# Fitting a minibinder to a restriction endonuclease

A leucine sits on the surface of our target, a bacterial restriction endonuclease, between a nonpolar patch and a loop carrying an aspartate. Across it lies a helical minibinder of 91 residues.

Target sequence: MNEDRYERTIDELEIRACKWWPKEVRDEALEISVLQVLLDTQERFISILKLADRHNVSSIFDLIDAAKFPYPLFLKHLVVLADFGSEPLQRVNKDADELFPNKTLSFDIGKGVIEYKFEYLPIKGVLNNKRMKIDTVENLSAEMSDKNLCKDIIMLLLYGAFSVNVRTRSVLYKCIFSDYLGDDAKIEEFVRQNYIRVSRIISGKTASDLGNVAQQYVVKYLAYTLGENYCVKSNGVIPGVTQNDGNTLTNFDVVVDRINDVGRHKKYVAVEVTFQETSNSTIERKGGQARDRFEKITSSRNYIAYIIDGAGNFSRRSAIRTLCDNSHCTVAFTKEEFGILVEFIKERIG

Starting binder: SSDDIRKIRKLVKLLRRLGITKEMIDELKDFLRDHMSDSDVDSFESLLSSSSDDDDEVDDQTDSIFGNLSEDVLKEVIRRMRIHAIQLINQ

The two are predicted to dock like this:
């Protein structure tokens, strides 16, 4: 029987585990993967913008078709660059009868009024990333038999700010992208600068790694909840805790210390994160390291905790037992369980 | 219009840099045969396949070849040239 609330058995962890990725973690991993696809396809997107003709409204679609560029992918580029995503698009969809009488966008870019009749807008229901097929890497790259919703929204994002209707212009003021078509200098300055920022947001992390997203979720949760008196580092080290015959500081998934611990012997909590929905050997590698890490951390008067979850991990009971036996705290991957980890951190190094 | 001729100048230079193919040149020629003399069609083919470094000479030849074509013909050739350019870029 485990009488310390921080030292858990396999059965106690399994009862408290969520076992399947929380929606927030899954949704964040999907968005990072999508943003990487934008960076990877940026030059093809730019080439289409540079060759398009602002004053020939069909030209952009001819070029998208000829480039064999997926329509959802082109739409996602515009949504990100315009900062005019699913929430404002949903509001436009709800108000479409007022904004676009007779389902028509009427606009003027200096050579008289042009009318574009929407094929699909407004839609019934919610206009969101899934409906636009810009929510996953698979949907972005899929061939579509029905491109017309994407075409309608692309037209909206290109020309909406130039509507002859005053209310429509005020709602769609960000929808200015026709101004960039065929203008190499504007495209280079605006598009590349935006994608330099996107690259920095995802720098150091490759797309689609749920484990890395989960680790960053833990870092953010701990930093927010512990507050300004604590430092929470991803992929951190603890002074004096080494491997490789003492030559290399051991790298931990998360390291927590108290910032205002000046002029004293400073204490750290290492936190290792393992979440696997399918059975694989990742947890066995952590189990194989656990005894040595526990001994070195304990001898340096520091602490180690594990976050253990995932339906697949619980099929590897020997590895989990080894982690539980060689840690100061074990918790599952839920907010309720993270609260226990926070209490452990405050009690041991607070 | 002079704006359309300017677009064709840029597209000629772009297609030369990208290495426009014989098949793409033939497609443009087949369209243009209905709208200009055989001599002008041959000049255009030579212009697209040449490796001349002189952009001003390329512009002057473009103006000579396309200067008398109707607006509709100019817009259609621009459309076709842009499609060829984007196809070459995405190879």
């Amino acid at each position: 029987m485990n009488e310390d609330r921080y030292e858990r058995t396999i059965d106690e962890l399994e009862i408290r585990a969520c076992k399947w990725w929380p929606k927030e973690v899954r949704d964040e991993a999907l968005e990072i993967s999508v943003l990487q696809v934008l960076l990877d396809t940026q030059e093809r997107f730019i080439s289409i913008l540079k060759l398009a003709d602002r004053h020939n409204v069909s030209s952009i679609f001819d070029l998208i078709d000829a480039a064999k560029f997926p329509y959802p992918l082109f739409l996602k580029h515009l949504v990100v660059l315009a900062d005019f995503g699913s929430e404002p698009l949903q509001r436009v969809n709800k108000d479409a009868d007022e904004l676009f009488p007779n389902k028509t966008l009427s606009f003027d870019i200096g050579k008289g009024v042009i009318e574009y009749k929407f094929e699909y807008l407004p839609i019934k229901g919610v206009l969101n990333n899934k409906r636009m097929k810009i929510d996953t890497v698979e949907n972005l790259s899929a061939e579509m038999s029905d491109k017309n919703l994407c075409k309608d929204i692309i037209m909206l994002l290109l020309y909406g700010a130039f509507s002859v209707n005053v209310r429509t212009r005020s709602v769609l003021y960000k929808c200015i992208f026709s101004d960039y078509l065929g203008d190499d200098a504007k495209i280079e300055e605006f598009v590349r600068q935006n994608y330099i920022r996107v690259s920095r947001i995802i720098s150091g992390k490759t797309a689609s790694d749920l484990g890395n997203v989960a680790q960053q979720y833990v870092v953010k949760y701990l930093a927010y909840t512990l507050g300004e008196n604590y430092c929470v580092k991803s992929n951190g080290v603890i002074p004096g805790v080494t491997q490789n015959d003492g030559n290399t500081l051991t790298n931990f998934d998360v390291v927590v210390d108290r910032i205002n611990d000046v002029g004293r012997h400073k204490k750290y909590v290492a936190v290792e994160v393992t979440f696997q929905e399918t059975s694989n050997s990742t947890i066995e590698r952590k189990g194989g390291q656990a005894r040595d890490r526990f001994e070195k951390i304990t001898s340096s008067r520091n602490y180690i905790a594990y976050i253990i979850d995932g339906a697949g991990n619980f099929s590897r009971r020997s590895a989990i037992r080894t982690l539980c036996d060689n840690s100061h705290c074990t918790v599952a991957f839920t907010k309720e369980e993270f609260g226990i980890l926070v209490e452990f951190i405050k009690e041991r190094i607070g | 219009s002079s704006d359309d001729i300017r677009k064709i100048r840029k597209l000629v230079k772009l297609l030369r840099r990208l290495g426009i193919t014989k098949e793409m040149i033939d497609e443009l020629k087949d369209f243009l045969r209905d709208h200009m003399s055989d001599s002008d069609v041959d000049s255009f083919e030579s212009l697209l396949s040449s490796s001349s470094d002189d952009d001003d000479e390329v512009d002057d030849q473009t103006d000579s070849i396309f200067g008398n074509l109707s607006e509709d013909v100019l817009k259609e050739v621009i459309r076709r040239m842009r499609i060829h350019a984007i196809q070459l870029i995405n190879q």

The binder's fifth helix covers that leucine, L51, along with target residues S47, I48, L63, A66 and A67, while its first helix reaches the aspartate, D53. All structures here are computed, so every effect on binding is a prediction rather than a measurement. Each variant edits the baseline, meaning the best binder so far.

## Helix 5 and the patch around L51

Problem: Binder L11 grazes target L51, and binder Q87 rests against target A66. Does L11Q with Q87F compromise binding relative to the baseline?

Solution: Yes, predicted binding suffers badly, and the variant has no reliable placement on the target. The phenyl ring may crowd A66, or glutamine may disturb the packing of helix 1; we cannot separate the two.

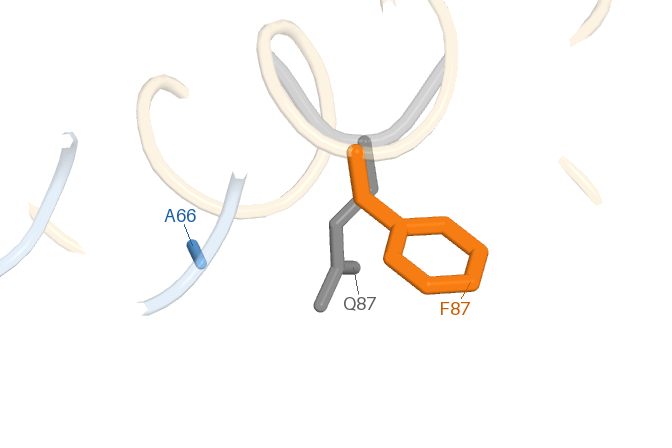
Binder edit Q87F beside target A66, with the old side chain gray, the new one orange and target residues blue. Only one of the repeated predictions is pictured each time, with dashes for its possible hydrogen bonds; the discussion ignores those that don't recur across predictions.

Problem: Binder R82 touches target L51, hydrogen-bonds to its backbone and forms a salt bridge with D53. Binder A85 and I89 lie against target L51 and S47, respectively. Up, down, or flat: binding after R82K, A85Q and I89L?

Solution: Down, and steeply, in the prediction. No dependable complex emerges. Two edits are conservative, which makes the larger, polar glutamine at 85 a natural suspect, though any of the three could contribute.

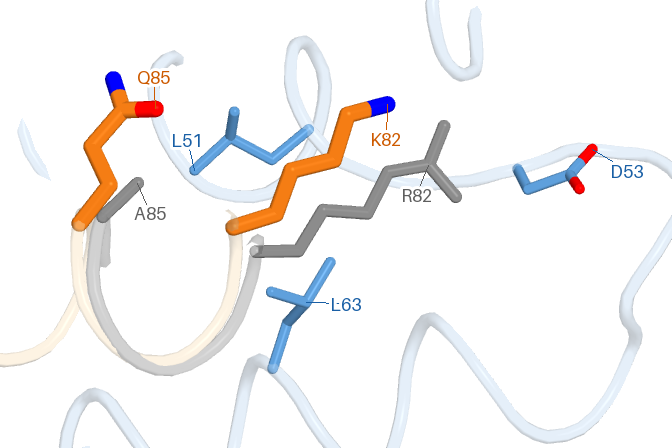
Binder edits R82K and A85Q, with target L51, D53 and L63.

Problem: Binder I86 nestles among target S47, I48, L51, L63, A66 and A67, while binder N90 hydrogen-bonds to target R44. Could I86V with N90M cost the binder some of its grip?

Solution: No, the modeled grip tightens, and both edits enter the baseline. The smaller V86 keeps target L51, L63 and A66, while M90 gives up the hydrogen bond to lie along target R44, I48 and A67. The edits may be complementary, with flexible, nonpolar methionine covering I48 as valine withdraws from it.

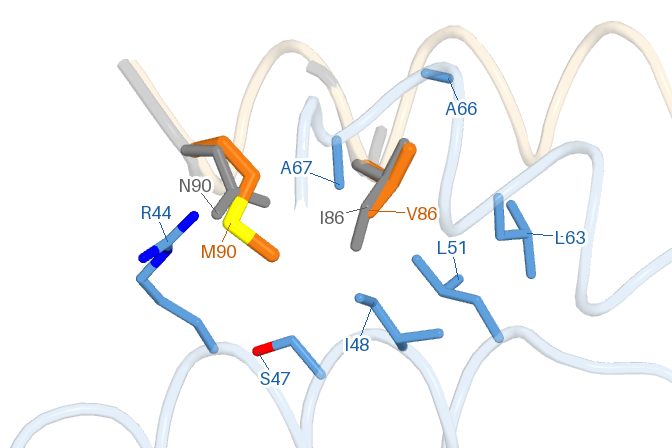
Binder edits I86V and N90M among target R44, I48, L51, L63, A66 and A67.

## Helix 1 and the target's loops

Problem: Binder K7 forms a salt bridge with target D53, and binder I83 leans on target A66. After K7L and I83V, how well does this binder bind?

Solution: Probably far less well than before. V83 still meets A66, but L7 finds no lasting partner. Losing the charge pair is a plausible cause, although the shorter side chain at 83 may share the blame.

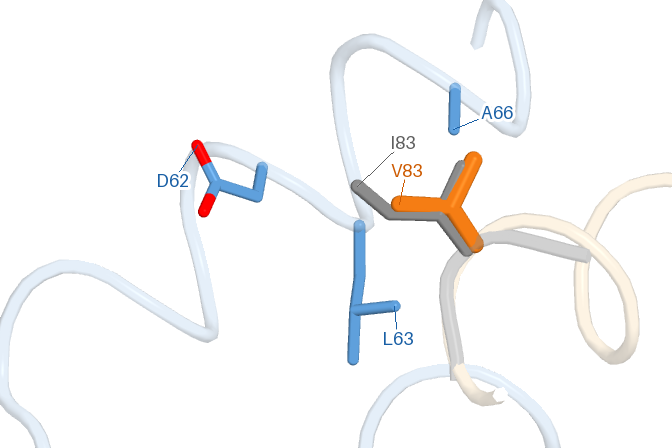
Binder edit I83V near target D62, L63 and A66.

Problem: Binder L11 only brushes target L51, and binder G67, in helix 4, has no regular target contact. Rank L11N with G67S against the baseline: which binds more strongly?

Solution: Neither; their predictions look equivalent, so the baseline stands. Neither new residue engages the target consistently, suggesting that the leucine's light touch is dispensable.

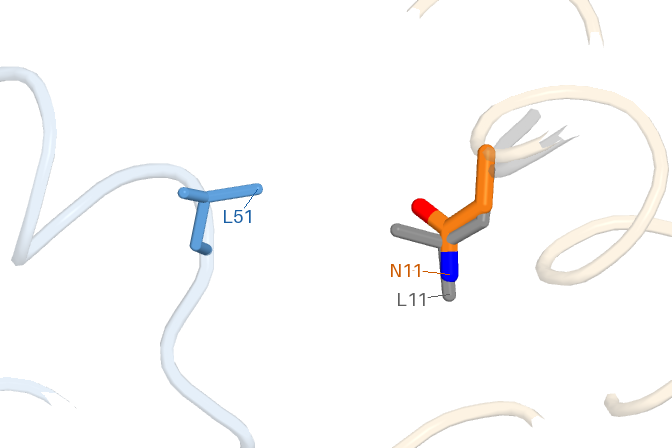
Binder edit L11N beside target L51.

Problem: Binder D3, in helix 1, and E27, in helix 2, make no sustained contact with the target. Does D3E with E27D compromise binding?

Solution: No, the variant roughly matches the baseline in predicted binding and is not kept. The longer E3 just reaches target K111. Both edits preserve charge, and so faint a contact probably adds little.

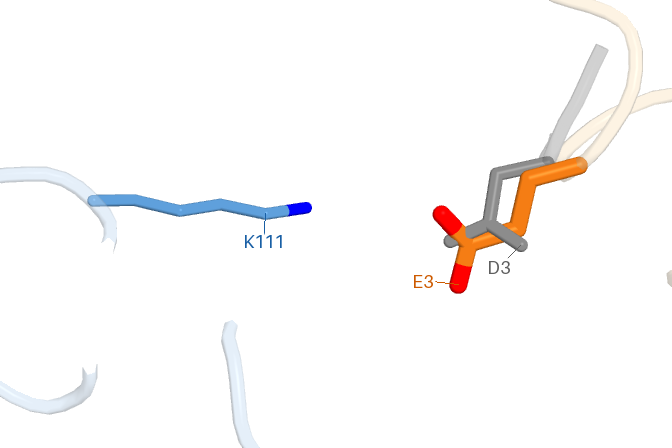
Binder edit D3E with target K111.

## The face of helix 5 and the helices behind it

Problem: Binder I83 sits against target A66, and binder A85 against target L51. Up, down, or flat: binding after I83G and A85R?

Solution: Far down, by prediction, with no trustworthy bound arrangement. Glycine removes a side chain and tends to destabilize helices, while arginine puts bulk and charge beside a leucine. Either could explain the loss.

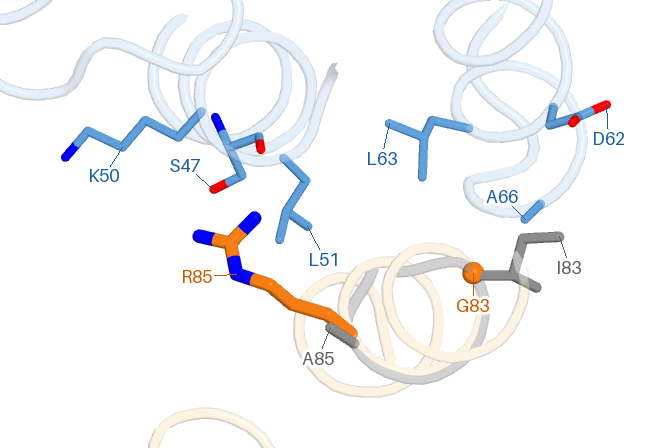
Binder edits A85R and I83G laid onto the earlier design's pose, with target S47, K50, L51, D62, L63 and A66.

Problem: Binder F44, I65 and K75 belong to helices 3, 4 and 5, and none holds a target contact here. Could F44I, I65V and K75A loosen the grip?

Solution: No, the computed grip stays about as before, and the baseline is unchanged. The replacements also stay off the target, which probably explains the tolerance.

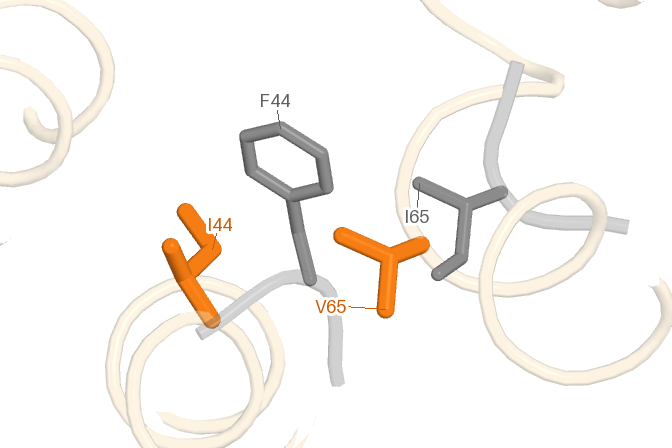
Binder edits F44I and I65V, with no target residue near enough to draw.

Problem: Binder I83 and Q87 both press on target A66. After I83V and Q87K, how well does the binder bind?

Solution: Less well, the prediction says. K87 retains A66, but V83 merely skims target D62, L63 and A66, and binder I89 loses target S47. That distant loss suggests that the helix sits a little differently.

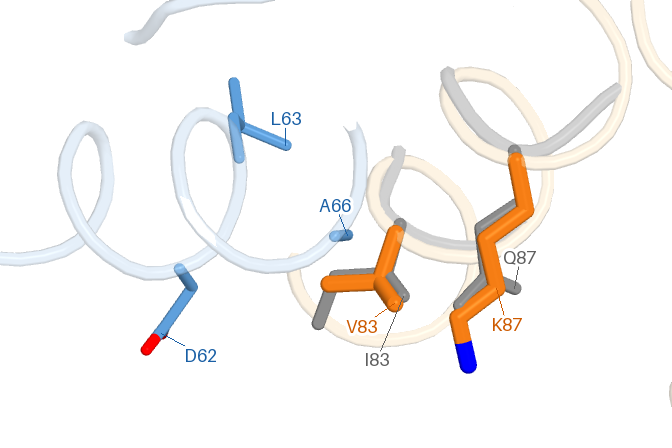
Binder edits I83V and Q87K opposite target D62, L63 and A66.

Problem: Binder M90 spans target R44, I48 and A67, while binder I83 meets target A66. Rank I83V with M90L against the baseline: which binds more strongly?

Solution: The baseline, by a wide predicted margin. L90 keeps R44 and A67 but misses I48, V83 makes only glancing contacts, and binder I89 again leaves target S47. Branched leucine may lack methionine's reach. Yet every variant containing I83V has fared worse, so we cannot blame M90L alone.

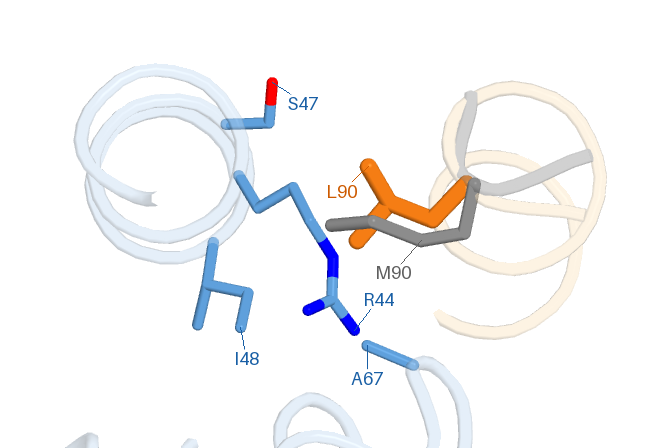
Binder edit M90L with target R44, S47, I48 and A67.

## From the D53 loop across to D62

Problem: Binder R82 contacts target L51, bonds to its backbone, and both touches and pairs with target D53. Binder L11 grazes L51, and binder K29, in helix 2, has no stable target partner. Do L11N, K29A and R82S compromise binding?

Solution: No, they are a predicted improvement, and all three join the baseline. S82 loses the salt bridge but keeps both the packing and the backbone hydrogen bond with L51. N11 grazes L51, and A29 stays clear.

Elsewhere, binder K10 gains a hydrogen bond to the backbone of target K50, and binder E71 pairs with target K111, although binder D4 comes near the like-charged D53. The compact serine may let the binder settle into these contacts. L11N made little difference alongside G67S, which points toward R82S without isolating it.

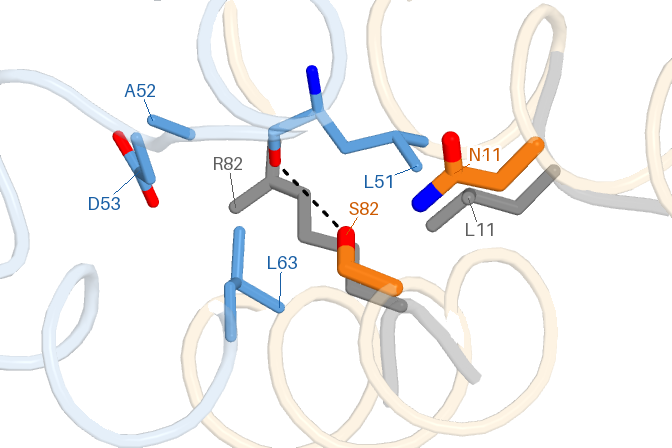
Binder edits R82S and L11N near target L51, A52, D53 and L63.

Problem: Binder V86 now fits among target L51, L63, A66 and A67, while binder R6, in helix 1, has no persistent contact. Up, down, or flat: binding after R6A and V86F?

Solution: Sharply down in the model, which yields no convincing complex. A site that accepts isoleucine or valine is probably too tight for an aromatic ring, though R6A could also matter.

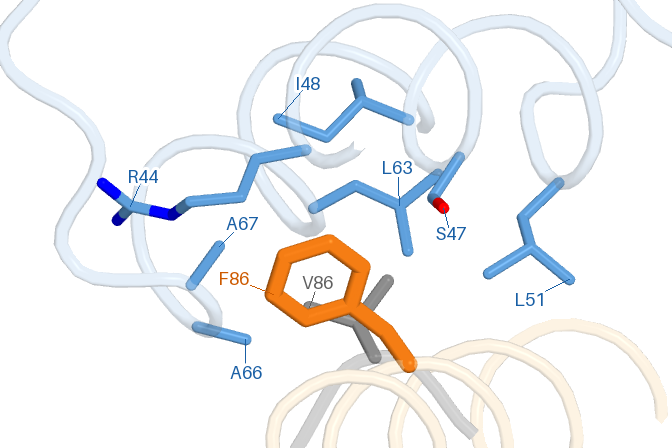
Binder edit V86F amid target I48, L51, L63, A66 and A67.

Problem: Binder I78 lightly touches target D53, and binder I83 now rests on target D62. Binder D3 has no steady partner. Could D3G, I78M and I83M cost some grip?

Solution: Yes, the predicted grip loosens. G3 remains unengaged, M78 still brushes D53, and M83 keeps D62 while adding target A66. The contacts do not explain this decline.

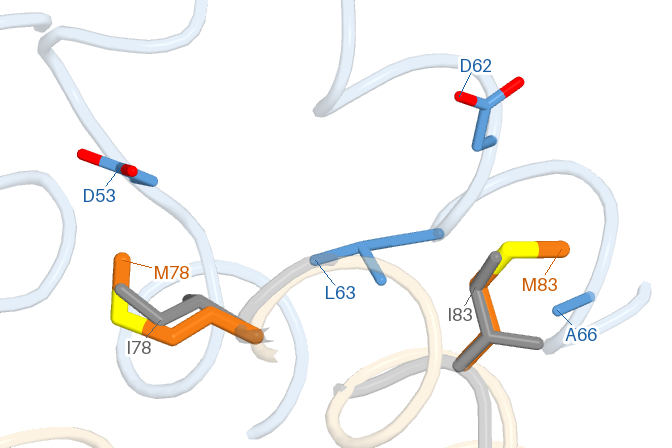
Binder edits I83M and I78M with target D53, D62, L63 and A66.

## The whole interface

The best design carries L11N, K29A, R82S, I86V and N90M, and its predicted binding is far better than the starting binder's.

Final binder: SSDDIRKIRKNVKLLRRLGITKEMIDELADFLRDHMSDSDVDSFESLLSSSSDDDDEVDDQTDSIFGNLSEDVLKEVIRRMSIHAVQLIMQ

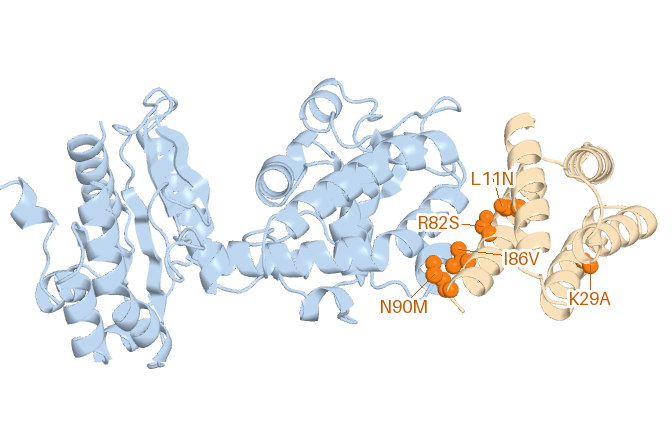
The final complex, with the target pale blue, the binder pale orange and side chains that differ from the start as orange spheres.

What does this target want? The predictions favor a helix with compact nonpolar residues at its center: binder A85 against target L51, and binder V86 among target L51, L63, A66 and A67. They favor flanking these with isoleucine at 83 and a long, flexible methionine at 90, with binder Q87 and I89 covering target A66 and S47. At 82, serine appears sufficient to hydrogen-bond to the target's backbone.

Around the rim, the favored design pairs binder K7, K10, E71 and R79 with target D53, D184, K111 and D62, respectively. Because the edits came in groups, the warnings remain inferences: the predictions disfavor bulk at 85 or 86, aromatic bulk at 87, a smaller residue at 83, shorter reach at 90, and losing the positive charge at 7.